# Fitting a minibinder to a bacterial nucleotidyltransferase domain

How do you cover a greasy surface when charges and hydrogen-bonding groups lie right beside it? That is the problem posed by this site on a bacterial nucleotidyltransferase domain-containing protein, where exposed hydrocarbon neighbors aspartates, serines and threonine. Our binder has two helices and 69 residues. Every structure and binding effect you will meet here is computed, and none is measured.

The target: MKVTDKWVQKFVREVLPQIVRQYCPRQVVLFGSRARGTAKEESDLDIIVISDRFEGTPFLKRMPALLRLVPLAKHIDYLCYTPEEFERLRGSSATVRAALEEGVVLVEDGEPVVALD

The starting binder: SREEIIETLIKILNYFEEKFLKLFRKYRSIYYAEMSKKEKERLLEETMKKMEVAYDKQMFTLGLIEALR

The predicted pose of the binder on its target:
Amino acid sequence: MKVTDKWVQKFVREVLPQIVRQYCPRQVVLFGSRARGTAKEESDLDIIVISDRFEGTPFLKRMPALLRLVPLAKHIDYLCYTPEEFERLRGSSATVRAALEEGVVLVEDGEPVVALD
Amino acid sequence: SREEIIETLIKILNYFEEKFLKLFRKYRSIYYAEMSKKEKERLLEETMKKMEVAYDKQMFTLGLIEALR
């Protein structure tokens, strides 16, 4: 898979390797305007991280931990779930449904799956 | 009907999700803002408490949906 959005490319190059190393996520999914191709320069990066390693960490403490991991000049919205939490929300959450319908998978089965230019 | 109740609860769940996401974006903007460390910590803590309320309401609503399914 090839990604052309410059901020997504920067995220994949500079941030994603640290997330993979630290959290070994099952999936990382880009959603929102940058996934839809409607983003403006100022638009945020919207990221779902699905990892077993969030087990035992309160949901609200997960996003601050990721923000501290690797700073990026672009604002990033992290939604961090265990696989079980993600499955519970699948049938009801508009955000999770949008990510499943239009999201760009950046990590699948623990492996980065996007190509950079 | 049960289906109508579930549909209403899904709307309520997503209302709290939207409130949570707005607070999350506020938290993030404070995190990146230029301000004193003391003021930043105060605002982040205040925003986190509000996020917790919205998140707890979302998860309570999810539990109700699950009980009806």

Each round mutates the best binder so far, the parent sequence, and is compared with it.

## The acidic patch and the Leu60 surface

Round one changes arginine 28 to tyrosine, tyrosine 31 to leucine and leucine 62 to phenylalanine, and predicted binding is much weaker. The binder's Arg28 forms salt bridges with the target's Asp44 and Asp77. Tyrosine offers packing and backbone hydrogen bonds instead, but no charge. Leu31 and Phe62 keep their predecessors' partners, so I suspect the arginine's loss.

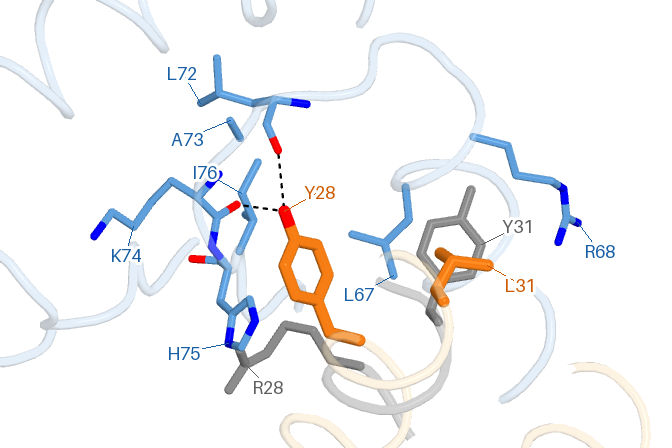
Arginine 28 to tyrosine and tyrosine 31 to leucine near target Leu67, Lys74 and His75, with old side chains gray, new ones orange and target residues blue. Only one of the repeated predictions is pictured each time, with dashes for its possible hydrogen bonds; some don't hold up in repeat predictions, and the text doesn't count them.

Round two, glutamate 52 to isoleucine with arginine 69 to glutamine, is predicted to be tolerated, without gain. Either side chain at 52 rests against target Leu60, and the binder's Arg69 has only a glancing contact to lose. We keep the parent sequence.

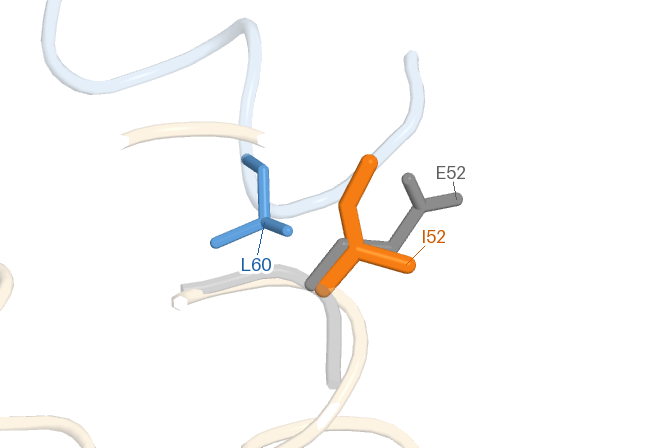
Glutamate 52 to isoleucine beside target Leu60.

## The Ser93–Thr95 edge and the Leu67 surface

In round three we have glutamate 17 to histidine, methionine 48 to leucine and glycine 63 to glutamate. This variant is predicted to bind more weakly. The binder's Glu17 hydrogen-bonds to target Ser93 and to both side chain and backbone of Thr95; histidine retains only the Thr95 side chain. Leu48 also draws away from target Leu60, so either loss could matter.

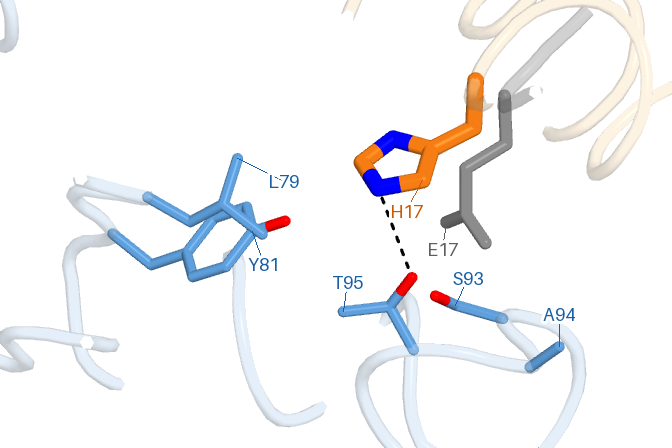
Glutamate 17 to histidine near target Ser93, Ala94 and Thr95.

Round four pairs tyrosine 31 to histidine with glycine 63 to leucine, and predicted binding is about the same. One ring replaces another against target Leu67, while binder position 63 still just brushes target Arg88. Neither mutation is kept.

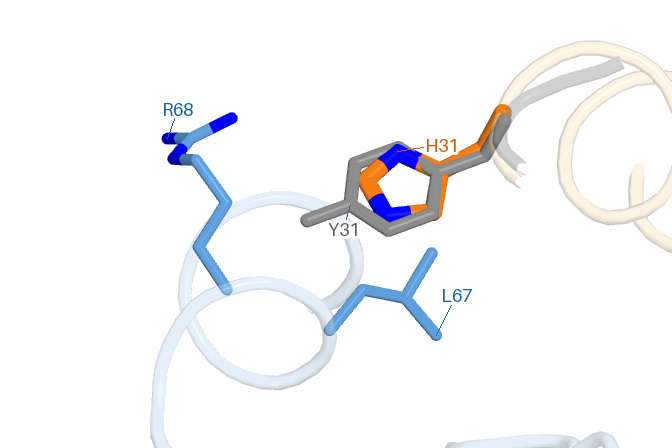
Tyrosine 31 to histidine beside target Leu67 and Arg68.

Round five brings glutamate 17 to aspartate, tyrosine 27 to proline and isoleucine 65 to serine. The set is predicted to be severely damaging, and no reliable complex emerges. Aspartate may fall short of Glu17's partners. Proline tends to disrupt a helix, and it removes a ring that covers target Met63 and Pro64.

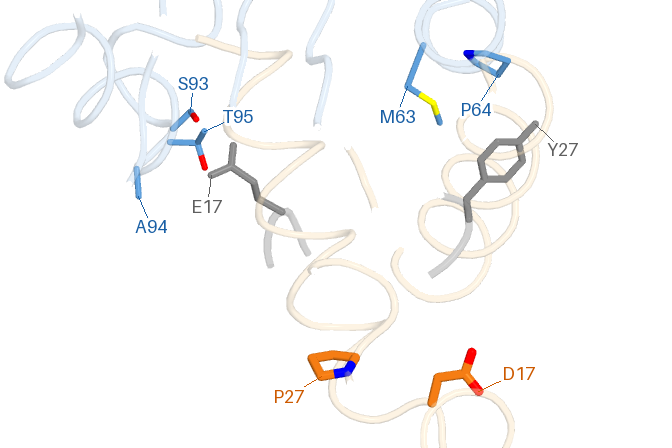
Glutamate 17 to aspartate and tyrosine 27 to proline, overlaid on the parent pose near target Met63, Pro64, Ser93 and Thr95.

With tyrosine 27 to tryptophan and tyrosine 55 to aspartate, round six leaves predicted binding essentially unchanged. The bigger ring reaches target Leu67, but the binder's Tyr31 gives up that contact, perhaps an even trade. Asp55 still meets target Phe59. The parent sequence stands.

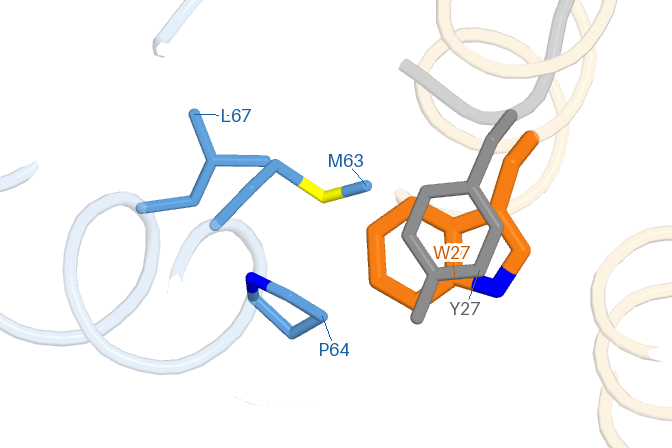
Tyrosine 27 to tryptophan against target Met63, Pro64 and Leu67.

Round seven combines glutamate 17 to aspartate, serine 29 to methionine and leucine 62 to methionine, and is predicted to bind far more weakly. The pose is again uncertain, this time without a proline. Binder Ser29 has no lasting target contact and methionine resembles leucine, so the shortened acid is the likeliest cause.

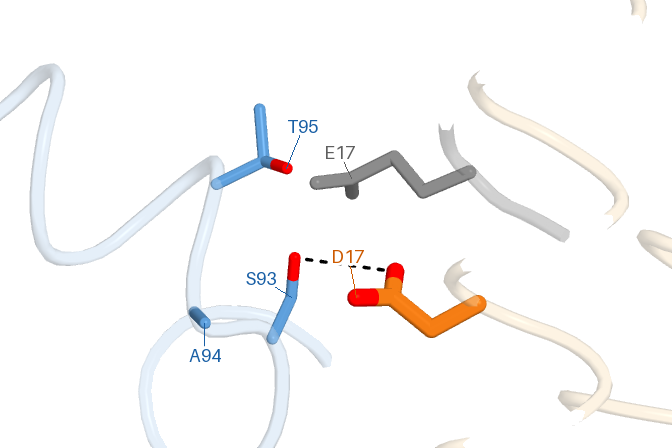
Glutamate 17 to aspartate near target Ser93, Ala94 and Thr95.

For round eight, take glutamate 17 to threonine, arginine 28 to leucine and tyrosine 31 to asparagine. Predicted binding is much weaker, with no dependable pose. The binder gives up the carboxylate facing target Thr95, the charge facing the aspartates and a ring on Leu67 all at once, so we cannot apportion the damage.

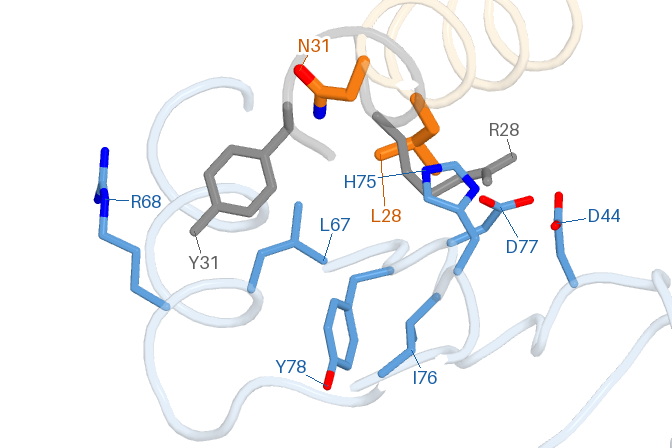
Arginine 28 to leucine and tyrosine 31 to asparagine near target Asp44, Leu67 and Asp77.

Round nine, arginine 28 to tyrosine with methionine 59 to tyrosine, is predicted to be strongly damaging. Tyr28 keeps contact with target His75 but cannot pair charges with the aspartates. Tyr59 adds packing against target Arg88 and Leu89, apparently too little to compensate.

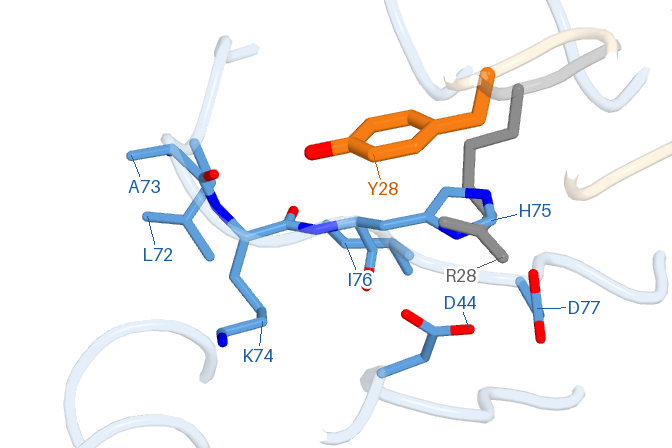
Arginine 28 to tyrosine near target Asp44, His75 and Asp77.

## Around Phe59 and Leu79

Round ten changes phenylalanine 20 to glycine and tyrosine 55 to histidine, and the variant is predicted to bind more tightly. Notice that it surrenders Phe20's contacts with target Phe59 and Leu60, although His55 stays on Phe59. Elsewhere, the binder's Tyr27 and Arg28 reach target Leu67, and Arg28 hydrogen-bonds to the Ile76 backbone. Less bulk may let the helix settle differently, but neither mutation is tested alone. Both enter the parent sequence.

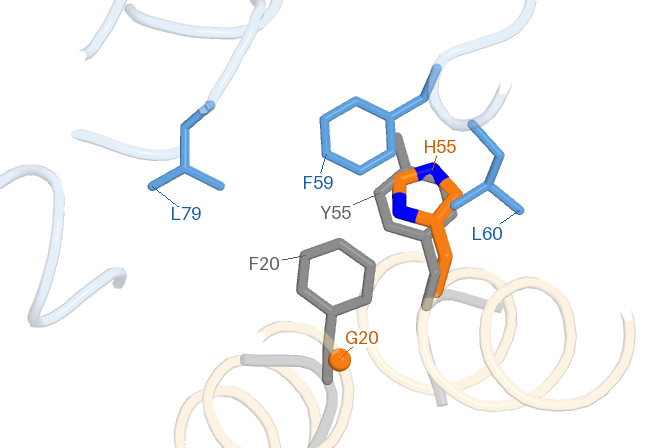
Phenylalanine 20 to glycine and tyrosine 55 to histidine near target Phe59, Leu60 and Leu79.

In round eleven, asparagine 14 to glycine, glutamate 17 to alanine and glutamate 66 to arginine make predicted binding far weaker. No trustworthy pose remains. The binder's Asn14 normally hydrogen-bonds to the backbone of target Ser92 and Ala94, and neither glycine nor alanine has a polar side chain to serve this edge. Arg66 also reverses the charge facing target Arg88.

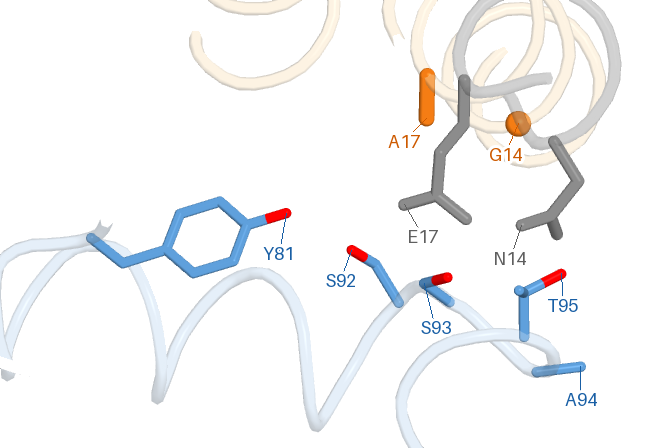
Asparagine 14 to glycine and glutamate 17 to alanine near target Ser92, Ser93, Ala94 and Thr95.

Round twelve makes leucine 21 to isoleucine and glutamate 66 to threonine, and is predicted to bind much more weakly, again without a settled pose. In the parent sequence, Leu21 rests on target Leu79 and Glu66 pairs with target Arg88. Both replacements branch near the backbone, which helices disfavor, but the contacts do not establish why the cost is so large.

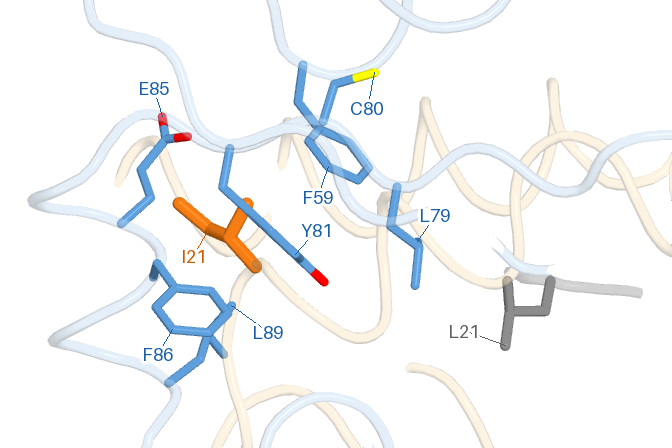
Leucine 21 to isoleucine, overlaid on the parent pose near target Phe59, Leu79 and Leu89.

## From Met63 and Leu67 across to Ser92

Round thirteen introduces phenylalanine 24 to alanine, tyrosine 31 to phenylalanine and tyrosine 32 to phenylalanine. Together they are predicted to be advantageous. Ala24 abandons most of the old ring's contacts, only grazing target Met63. Meanwhile Phe31 covers target Leu67 and Arg68, Phe32 lies against Leu67, Ala73 and Lys74, and the binder's Arg28 gains a hydrogen bond to the Lys74 backbone. Perhaps the small residue makes room while rings without hydroxyls suit this greasy surface. All three mutations carry forward.

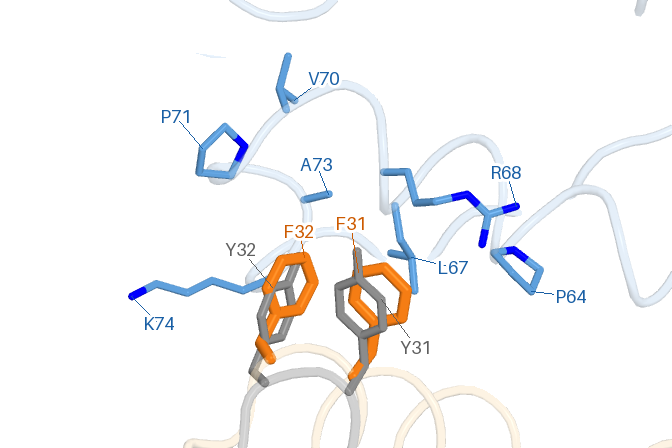
Tyrosine 31 to phenylalanine and tyrosine 32 to phenylalanine around target Leu67, Arg68, Ala73 and Lys74.

Round fourteen, alanine 24 to glutamine with glutamate 66 to arginine, is predicted to be tolerated, with no net change. Gln24 meets target Met63 and hydrogen-bonds to the Tyr78 backbone, while Arg66 puts like charge beside target Arg88. These effects may cancel, or the lost salt bridge may matter little. We keep neither mutation.

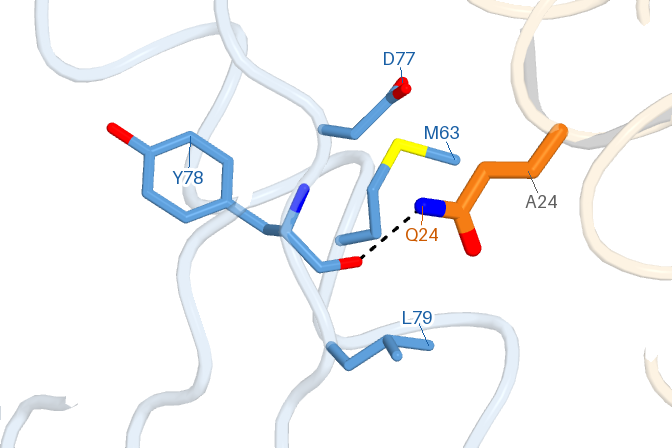
Alanine 24 to glutamine near target Met63 and Tyr78.

Asparagine 14 to aspartate, arginine 25 to leucine and arginine 28 to alanine make up round fifteen, where predicted binding is far weaker. The docking is uncertain. In the parent sequence both arginines pair with target Asp77, so that acid presumably loses its partners. Aspartate also lacks the amide with which Asn14 can donate hydrogen bonds.

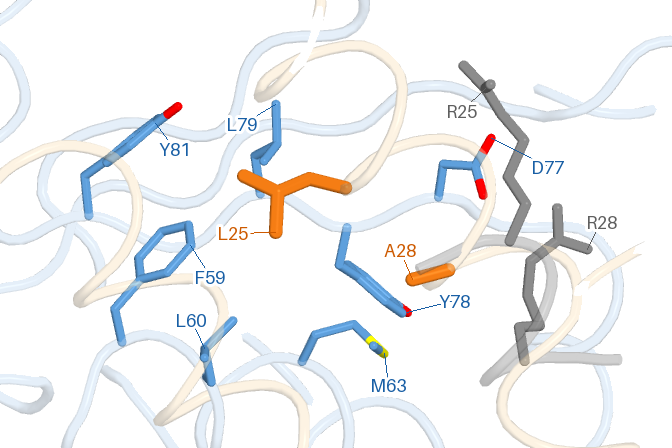
Arginine 28 to alanine and arginine 25 to leucine, overlaid on the parent pose near target Met63, Asp77 and Tyr78.

In round sixteen, leucine 13 to phenylalanine and glutamate 66 to leucine leave predicted binding about level. Phe13 spreads from target Ser92 onto Leu89 and Ser93, though its binder neighbors Asn14 and Leu62 lose some packing. Leu66 touches target Arg88 without a salt bridge, again suggesting that the bridge is dispensable. The parent sequence is retained.

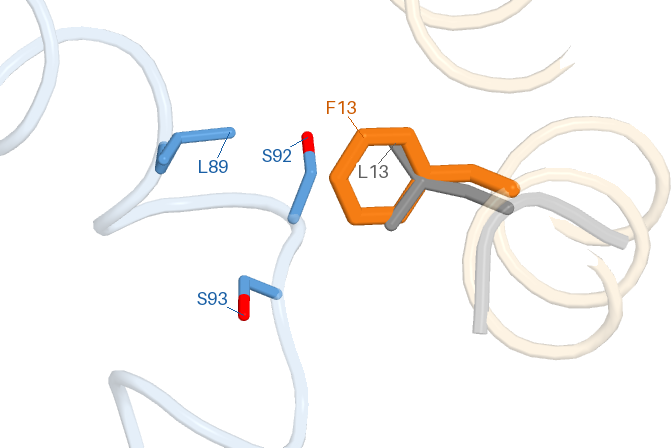
Leucine 13 to phenylalanine against target Leu89, Ser92 and Ser93.

Round seventeen, asparagine 14 to phenylalanine with arginine 28 to tyrosine, is predicted to be heavily damaging and yields no convincing pose. Phenylalanine cannot supply Asn14's hydrogen bonds, nor tyrosine Arg28's charge, so polar attachments at both ends of the site are probably lost.

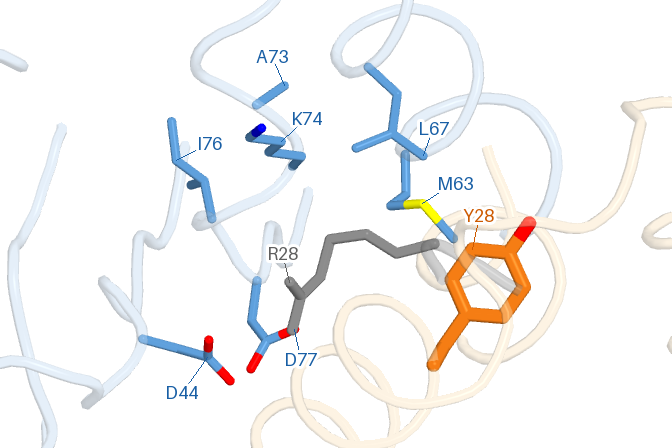
Arginine 28 to tyrosine, overlaid on the parent pose near target Asp44, Lys74 and Asp77.

Round eighteen changes alanine 24 to leucine, phenylalanine 31 to tryptophan and methionine 48 to leucine, and is predicted to bind far more weakly. Leu24 gains packing on target Met63 and Asp77, and Trp31 reaches Pro64. Yet the binder's Tyr27 and Arg28 leave target Leu67, Arg28 loses the Lys74 backbone, and Leu48 scarcely reaches Leu60. The added bulk may displace the helix.

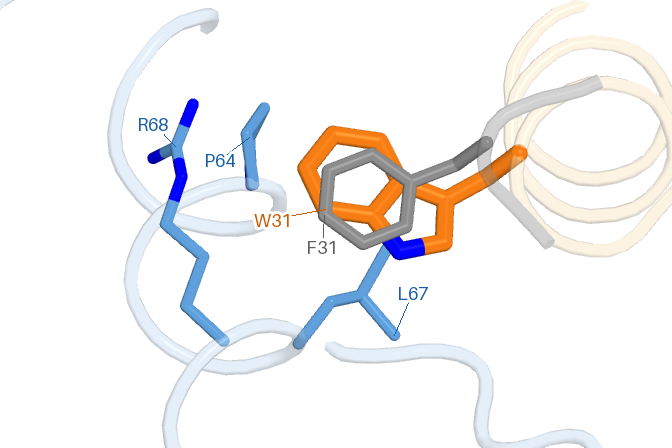
Phenylalanine 31 to tryptophan near target Pro64, Leu67 and Arg68.

## What this target wants

The best design comes from round thirteen and carries Gly20, Ala24, Phe31, Phe32 and His55. Its modelled interface is confident, and it is predicted to bind much more tightly than the starting binder.

Its sequence: SREEIIETLIKILNYFEEKGLKLARKYRSIFFAEMSKKEKERLLEETMKKMEVAHDKQMFTLGLIEALR

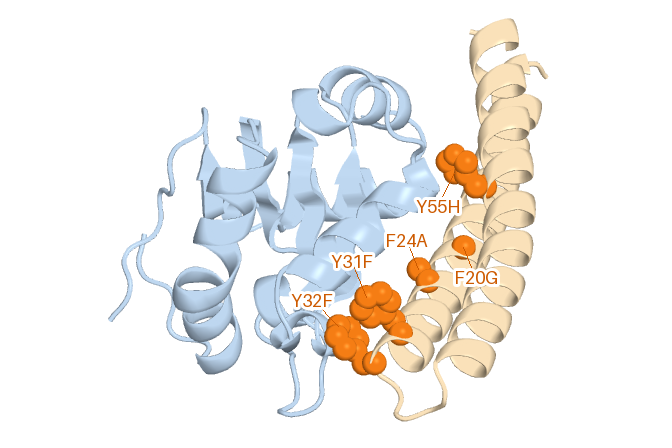
The final complex, with the target pale blue, the binder pale orange and side chains that differ from the start as orange spheres.

The predictions favor polar anchors at both ends of the site. Keep the binder's Asn14 and Glu17 against target Ser92 through Thr95, and its Arg28, supported by Arg25, at the target's aspartates. Every variant replacing Asn14, Glu17 or Arg28 fares worse, though always alongside other mutations.

For packing, the predictions favor binder Leu21 on target Leu79, Met48 on Leu60, and aromatic rings at binder positions 27, 31 and 32 around target Leu67. Binder positions 20 and 24 do well with small residues, although 24 accepts glutamine, and positions 52, 55 and 66 allow some variety. Avoid shortening Glu17, neutralizing Arg28, placing proline within the first helix, or adding bulk that costs neighboring residues their contacts.